# Tuning a nanobody against a bacterial protein tyrosine phosphatase

The target was a bacterial protein tyrosine phosphatase, an enzyme that removes phosphate from tyrosine side chains.

Target sequence: MEKIERRMKIVFVCTGNTCRSPMAEIVFKKLLAEKLGCHIHELPDKGFEILSGGLAAYDGMAASPNATIVVQKLGVSLEDHQSRYVDVDLIKHSDAVLVMTKNHLDIFQDRFHDQHLPVHMLSFSGSDISDPFGGDEKVYSQCLSEIQENLRHLVFKILS

Starting nanobody sequence: QVQLQESGGGLVQAGGSLRLSCAASGTTLRFRNTGWYRQAPGKEREFVATIGFLGHLNYADSVKGRFTISRDNAKNTVYLQMNSLKPEDTAVYYCAVRVSGGGSREYWGQGTQVTVSS

The site spanned the target's N-terminal segment (Ile4 to Lys9), the stretches around Gly47, His93 and Pro118, and the C-terminal helix. Both chains are numbered sequentially, without an antibody numbering scheme. Nothing was measured in a lab: every structure and effect was computed. Each mutant was built on, and compared with, the best design so far, called the working design.

1. Arg98Val changed the binder's CDR3. The starting nanobody had no reliable modelled position on the target, so Arg98 had no known partners. With Arg98Val, the complex seemed more tightly bound in the prediction, and the change was kept. Val98 rested against the target's His93, suggesting that a compact nonpolar group suited that ring better than a long, charged one.

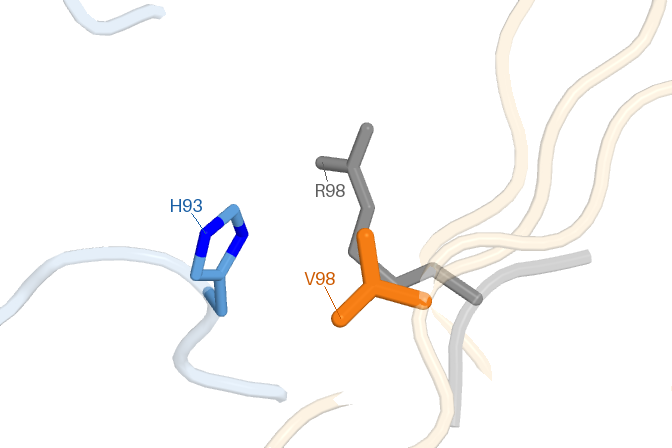
Arg98Val beside target His93, with the old side chain in gray, the new one in orange and target residues in blue. In every panel, a dashed line is a polar contact in that particular model; the text goes by what most predictions agree on, which may be fewer bonds.

2. Arg32Asp replaced a CDR1 arginine that hydrogen-bonded to the backbone of target Glu5 and Arg7. The variant showed far poorer predicted binding and was dropped. It had no dependable placement, probably because aspartate is short and cannot donate hydrogen bonds to backbone carbonyls.

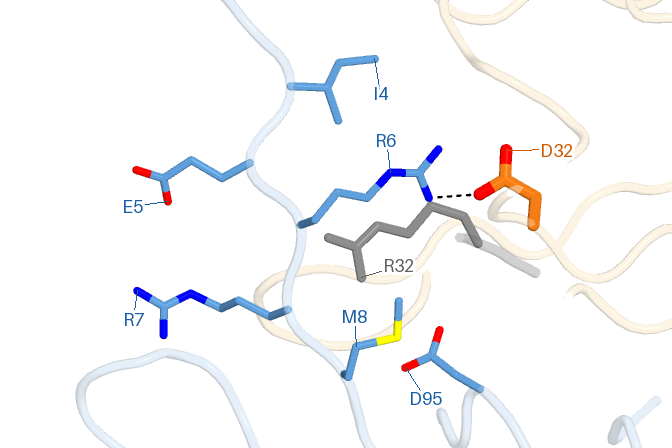
Arg32Asp with target Glu5, Arg7 and Asp95.

3. Leu54Arg altered a CDR2 leucine lying against target His120. This binder was expected to bind less avidly than the working design and was set aside. Its position became uncertain, perhaps because a charge fitted badly near the target's greasy Phe124 and Leu154.

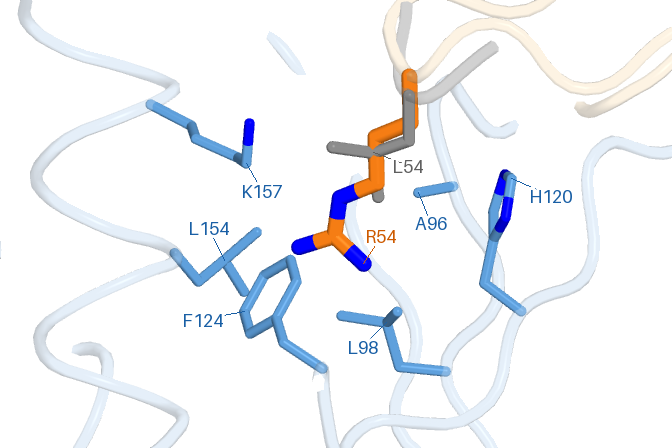
Leu54Arg laid onto the earlier design's pose, with target His120, Phe124 and Leu154.

4. Val99Leu enlarged a CDR3 residue that only grazed target Arg7. Binding was predicted to be much poorer, so valine stayed. No convincing complex emerged, and so faint an original contact does not explain why.

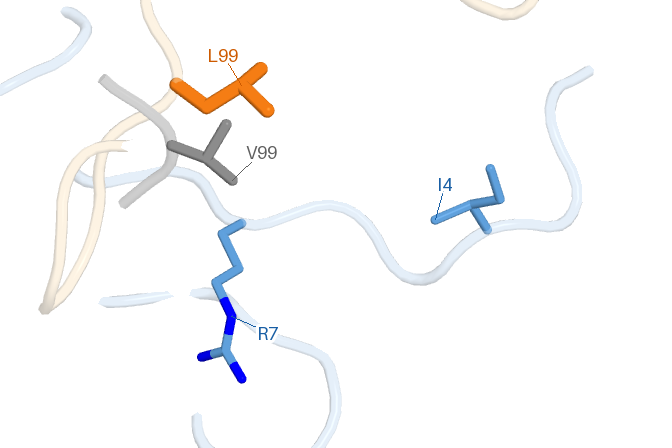
Val99Leu with target Ile4 and Arg7.

5. Ser104Leu replaced a CDR3 serine nestled against target His93. The modelled complex seemed much more loosely bound, and the change was discarded. The binder lacked a settled orientation; leucine may have been too bulky beside the histidine.

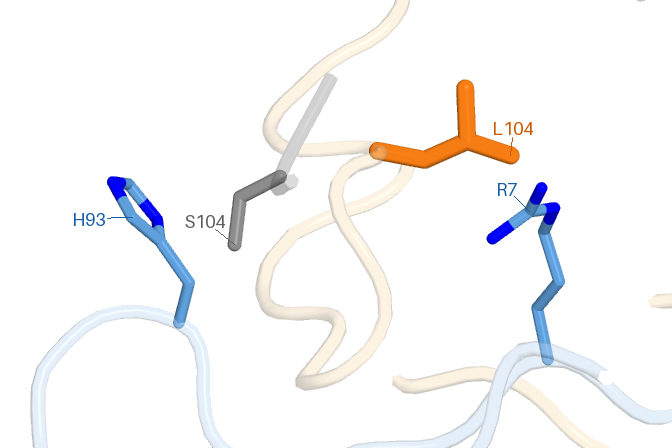
Ser104Leu laid onto the earlier design's pose, with target Arg7 and His93.

6. Gly102Pro changed a CDR3 glycine that brushed target Arg7 and Gly47. The variant showed better predicted binding and became the working design. Pro102 itself only skimmed target Arg7 and Glu49, but its neighbours rearranged. Binder Ser100 traded a hydrogen bond to the His93 backbone for one to the Lys9 backbone, Ser104 gained one to His93, and Gly101 lost its bond to Arg7. Proline restricts backbone motion, so it probably helped by shaping the loop.

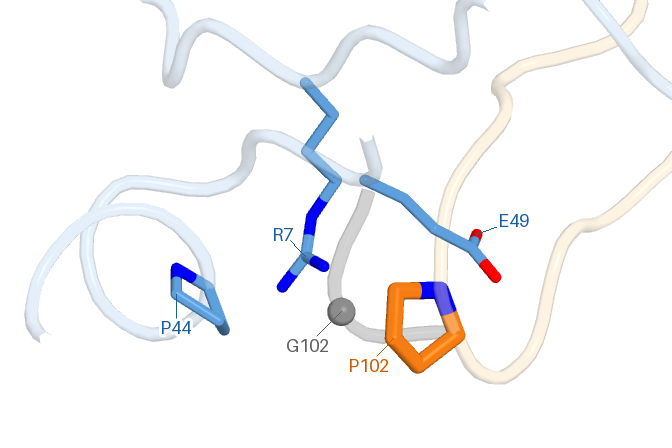
Gly102Pro with target Arg7, Pro44 and Glu49.

7. Thr27His altered a CDR1 residue with no consistent target partner. This binder was expected to bind far less avidly, and threonine was retained. The mutant could not be placed reliably, which the contacts leave unexplained.

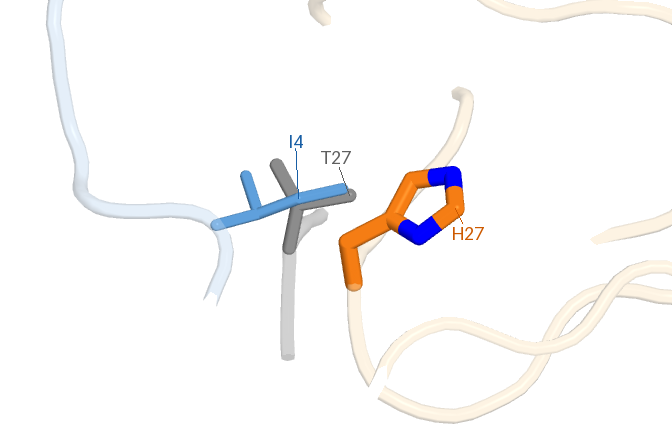
Thr27His with target Ile4.

8. Asn33Lys replaced a CDR1 asparagine that hydrogen-bonded to the target's Ser94 backbone and leaned on Pro118. Binding was predicted to be much poorer, and the mutant was abandoned. No clear binding arrangement remained, possibly because a charged group was costly to bury beside the proline.

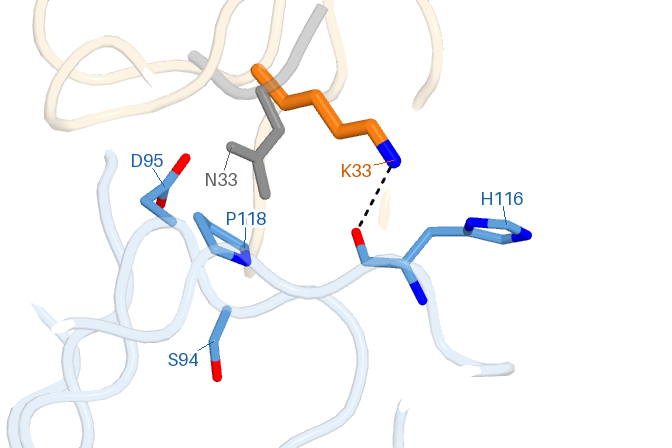
Asn33Lys with target Ser94, Asp95, His116 and Pro118.

9. Asn33Thr changed the same asparagine, still touching target Ser94 and Pro118. The computed complex seemed more loosely bound, so this change was also dropped. The placement was again uncertain. Threonine is uncharged, but its short, branched shape may have fitted poorly against Pro118.

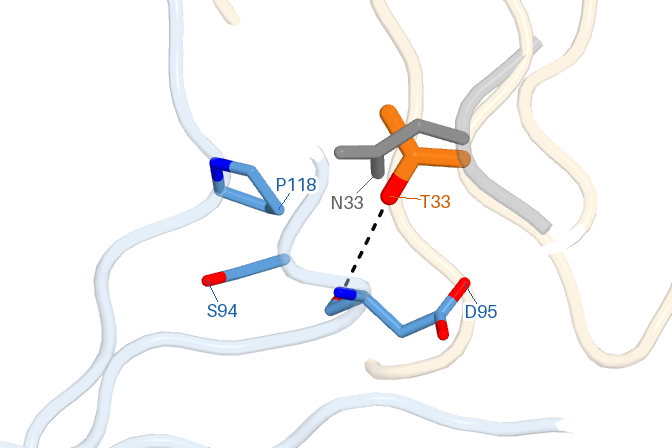
Asn33Thr with target Ser94, Asp95 and Pro118.

10. Phe31Asn replaced a CDR1 ring resting on target Ile158. The variant showed poorer predicted binding and was not kept. Asn31 hydrogen-bonded to the Ile158 backbone, and binder Asn58 reached target His116. However, the binder lost Arg32's salt bridge to Asp95, Val98's packing on His93 and Ser100's bond to Lys9. A new hydrogen bond apparently could not replace hydrophobic cover on Ile158.

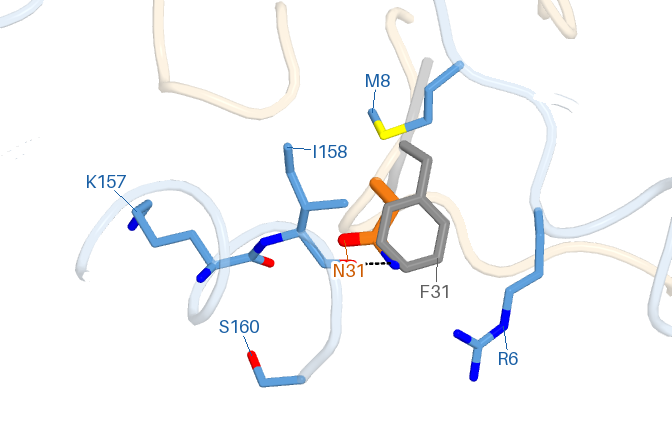
Phe31Asn with target Met8, Lys157 and Ile158.

11. Arg32Leu removed the arginine that now hydrogen-bonded to the target's Arg7 backbone and paired with Asp95. This binder was expected to bind far less avidly, so arginine remained. No trustworthy complex formed. Leucine, like aspartate, has no side-chain hydrogen-bond donor, suggesting that this position needed arginine's long polar reach.

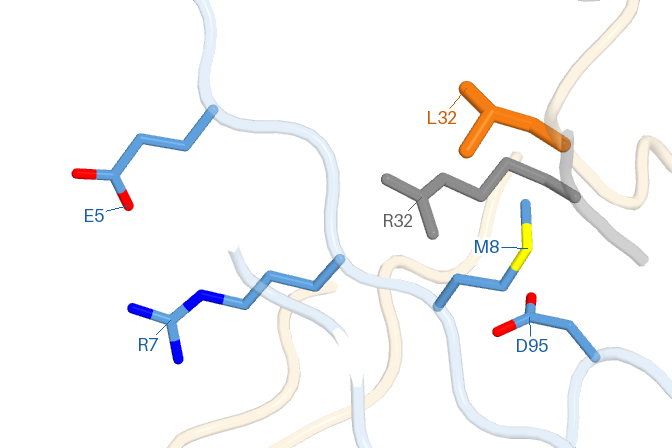
Arg32Leu with target Glu5, Arg7 and Asp95.

12. His56Tyr changed a CDR2 histidine in contact with target His120. Binding was predicted to be better, and the change was carried forward. Tyr56 lay along target His116, Leu117 and Pro118 and hydrogen-bonded to the Leu117 backbone. Binder Asn33 shifted its backbone partner from Ser94 to His116, Asn58 bonded to His116, and the Phe53 backbone bonded to His120. The larger ring and its hydroxyl probably suited a loop offering both packing surface and exposed backbone.

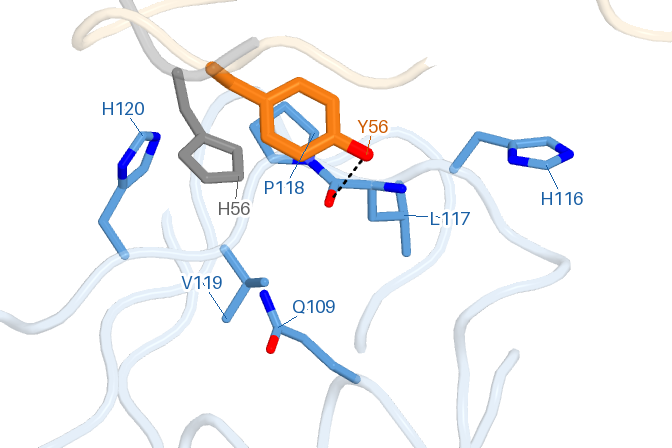
His56Tyr with target His116, Leu117, Pro118 and His120.

13. Thr27Ile replaced the CDR1 threonine, by now in slight contact with target Glu5. The modelled complex seemed more loosely bound, and the working design stood. Ile27 found no lasting partner. Binder Asn33 swung from target His116 toward Ser94 and Asp95, while Tyr56 left His116 and Phe53 lost its bond to His120. As with histidine, a larger residue here may have disturbed CDR1's shape.

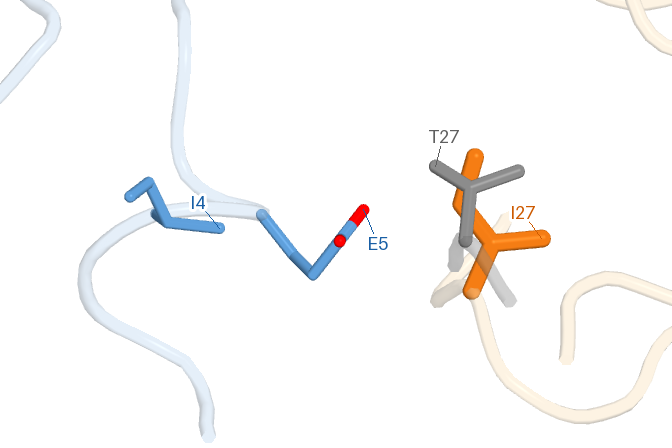
Thr27Ile with target Ile4 and Glu5.

14. Gly103Arg added a side chain where CDR3 lightly touched target Arg7. The variant showed essentially unchanged predicted binding, and glycine was kept. Arg103 engaged nothing consistently and presumably faced solvent. The backbones of binder Ser100 and Pro102 lost their bonds to Arg7, and Pro102 left target Gly47, at little apparent cost.

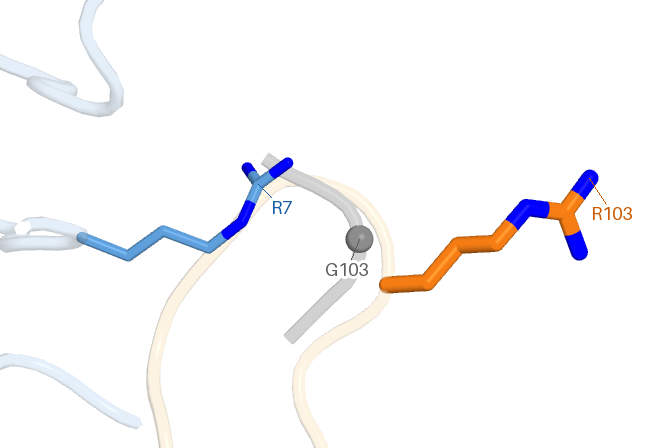
Gly103Arg with target Arg7.

15. Phe31Leu/Asn33Met made two CDR1 changes together. Phe31 had covered target Met8 and Ile158, while Asn33 had bonded to the His116 backbone and touched Pro118. This binder was expected to bind more avidly, and both changes were adopted. Leu31 preserved the hydrophobic contacts, and Met33 lay on Pro118 without the hydrogen bond. Binder Arg30 gained a bond to the Ile158 backbone and Val99 settled on Arg7, although Arg32 lost its Asp95 salt bridge and Tyr56 left His116. Flexible nonpolar side chains may have fitted more snugly, but neither change was tested alone, so neither could be credited.

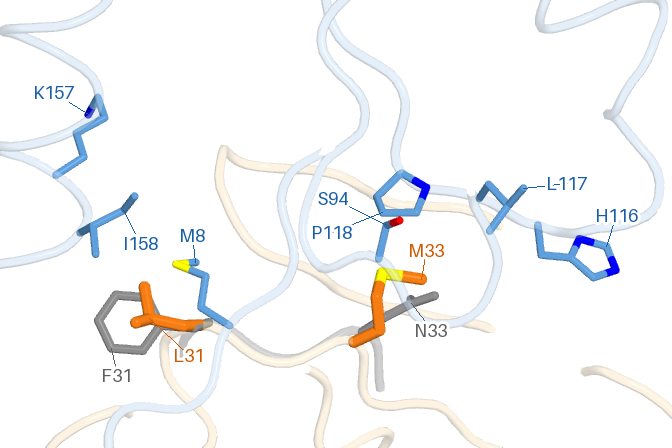
Phe31Leu/Asn33Met with target Met8, His116, Pro118 and Ile158.

16. Asn58Ala shortened a CDR2 residue that hydrogen-bonded to target His116. Binding was predicted to be better, and alanine was kept. Ala58 hardly reached His116, but binder Tyr56 regained its packing there, while Phe53 lost contact with target Leu154. The smaller side chain may have let the tyrosine settle, outweighing the lost hydrogen bond.

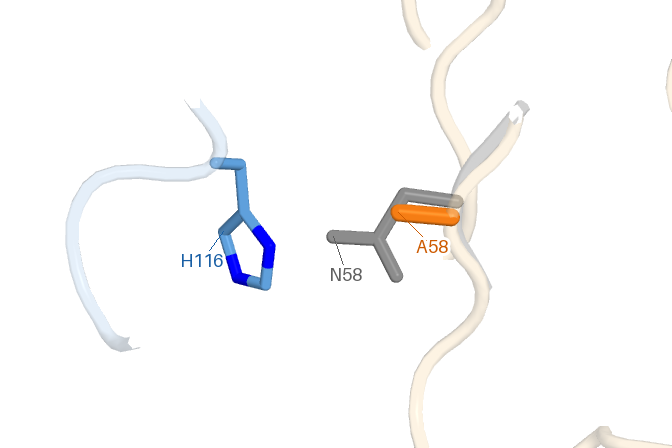
Asn58Ala with target His116.

17. Thr28Ile replaced a CDR1 threonine sitting against target Glu5. The computed complex seemed far more loosely bound, and the change was rejected. The binder no longer had a well-defined position, perhaps because a larger, wholly nonpolar group suited the charged N-terminal segment poorly.

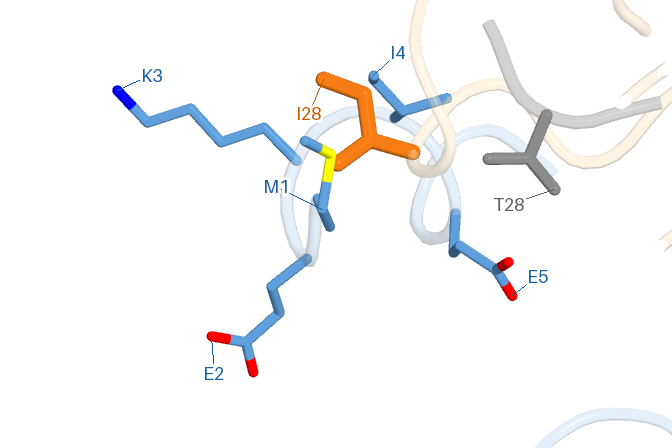
Thr28Ile laid onto the earlier design's pose, with target Lys3, Ile4 and Glu5.

The best design was mutant 16, carrying Phe31Leu/Asn33Met/His56Tyr/Asn58Ala/Arg98Val/Gly102Pro. Its predicted binding was far better than the starting nanobody's, and its interface was modelled with confidence.

Final nanobody sequence: QVQLQESGGGLVQAGGSLRLSCAASGTTLRLRMTGWYRQAPGKEREFVATIGFLGYLAYADSVKGRFTISRDNAKNTVYLQMNSLKPEDTAVYYCAVVVSGPGSREYWGQGTQVTVSS

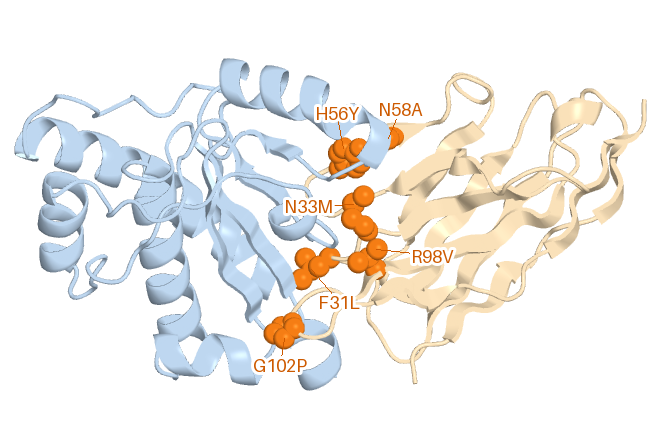
The final complex, with the target in pale blue, the binder in pale orange and side chains that differ from the start as orange spheres.

The predictions favored hydrophobic cover on the target's nonpolar patches: binder Leu31 on Met8 and Ile158, Met33 on Pro118, Phe53 on Lys157 and Ile158, and Leu54 on His120, Phe124 and Leu154. Along the target's His116 to His120 stretch, they favored tyrosine at binder position 56 with a small neighbour at 58, and framework Phe47 also rested on His116.

Exposed target backbone called for hydrogen-bond donors, above all binder Arg32 at Ile4 and Arg7, with Arg30 at Lys157 and Ile158. The Arg32 salt bridge appeared dispensable. In CDR3, the models favored proline at 102 and compact Val98 and Ser104 around target His93, while Ser100 bonded to Arg7, Lys9 and Asp95, and Glu106 to His93.

The predictions argued against replacing binder Arg32, placing a positive charge at 33 or 54, shortening 33 to threonine, making 31 polar, or adding bulk at 27, 28, 99 or 104, even where the original residue hardly met the target.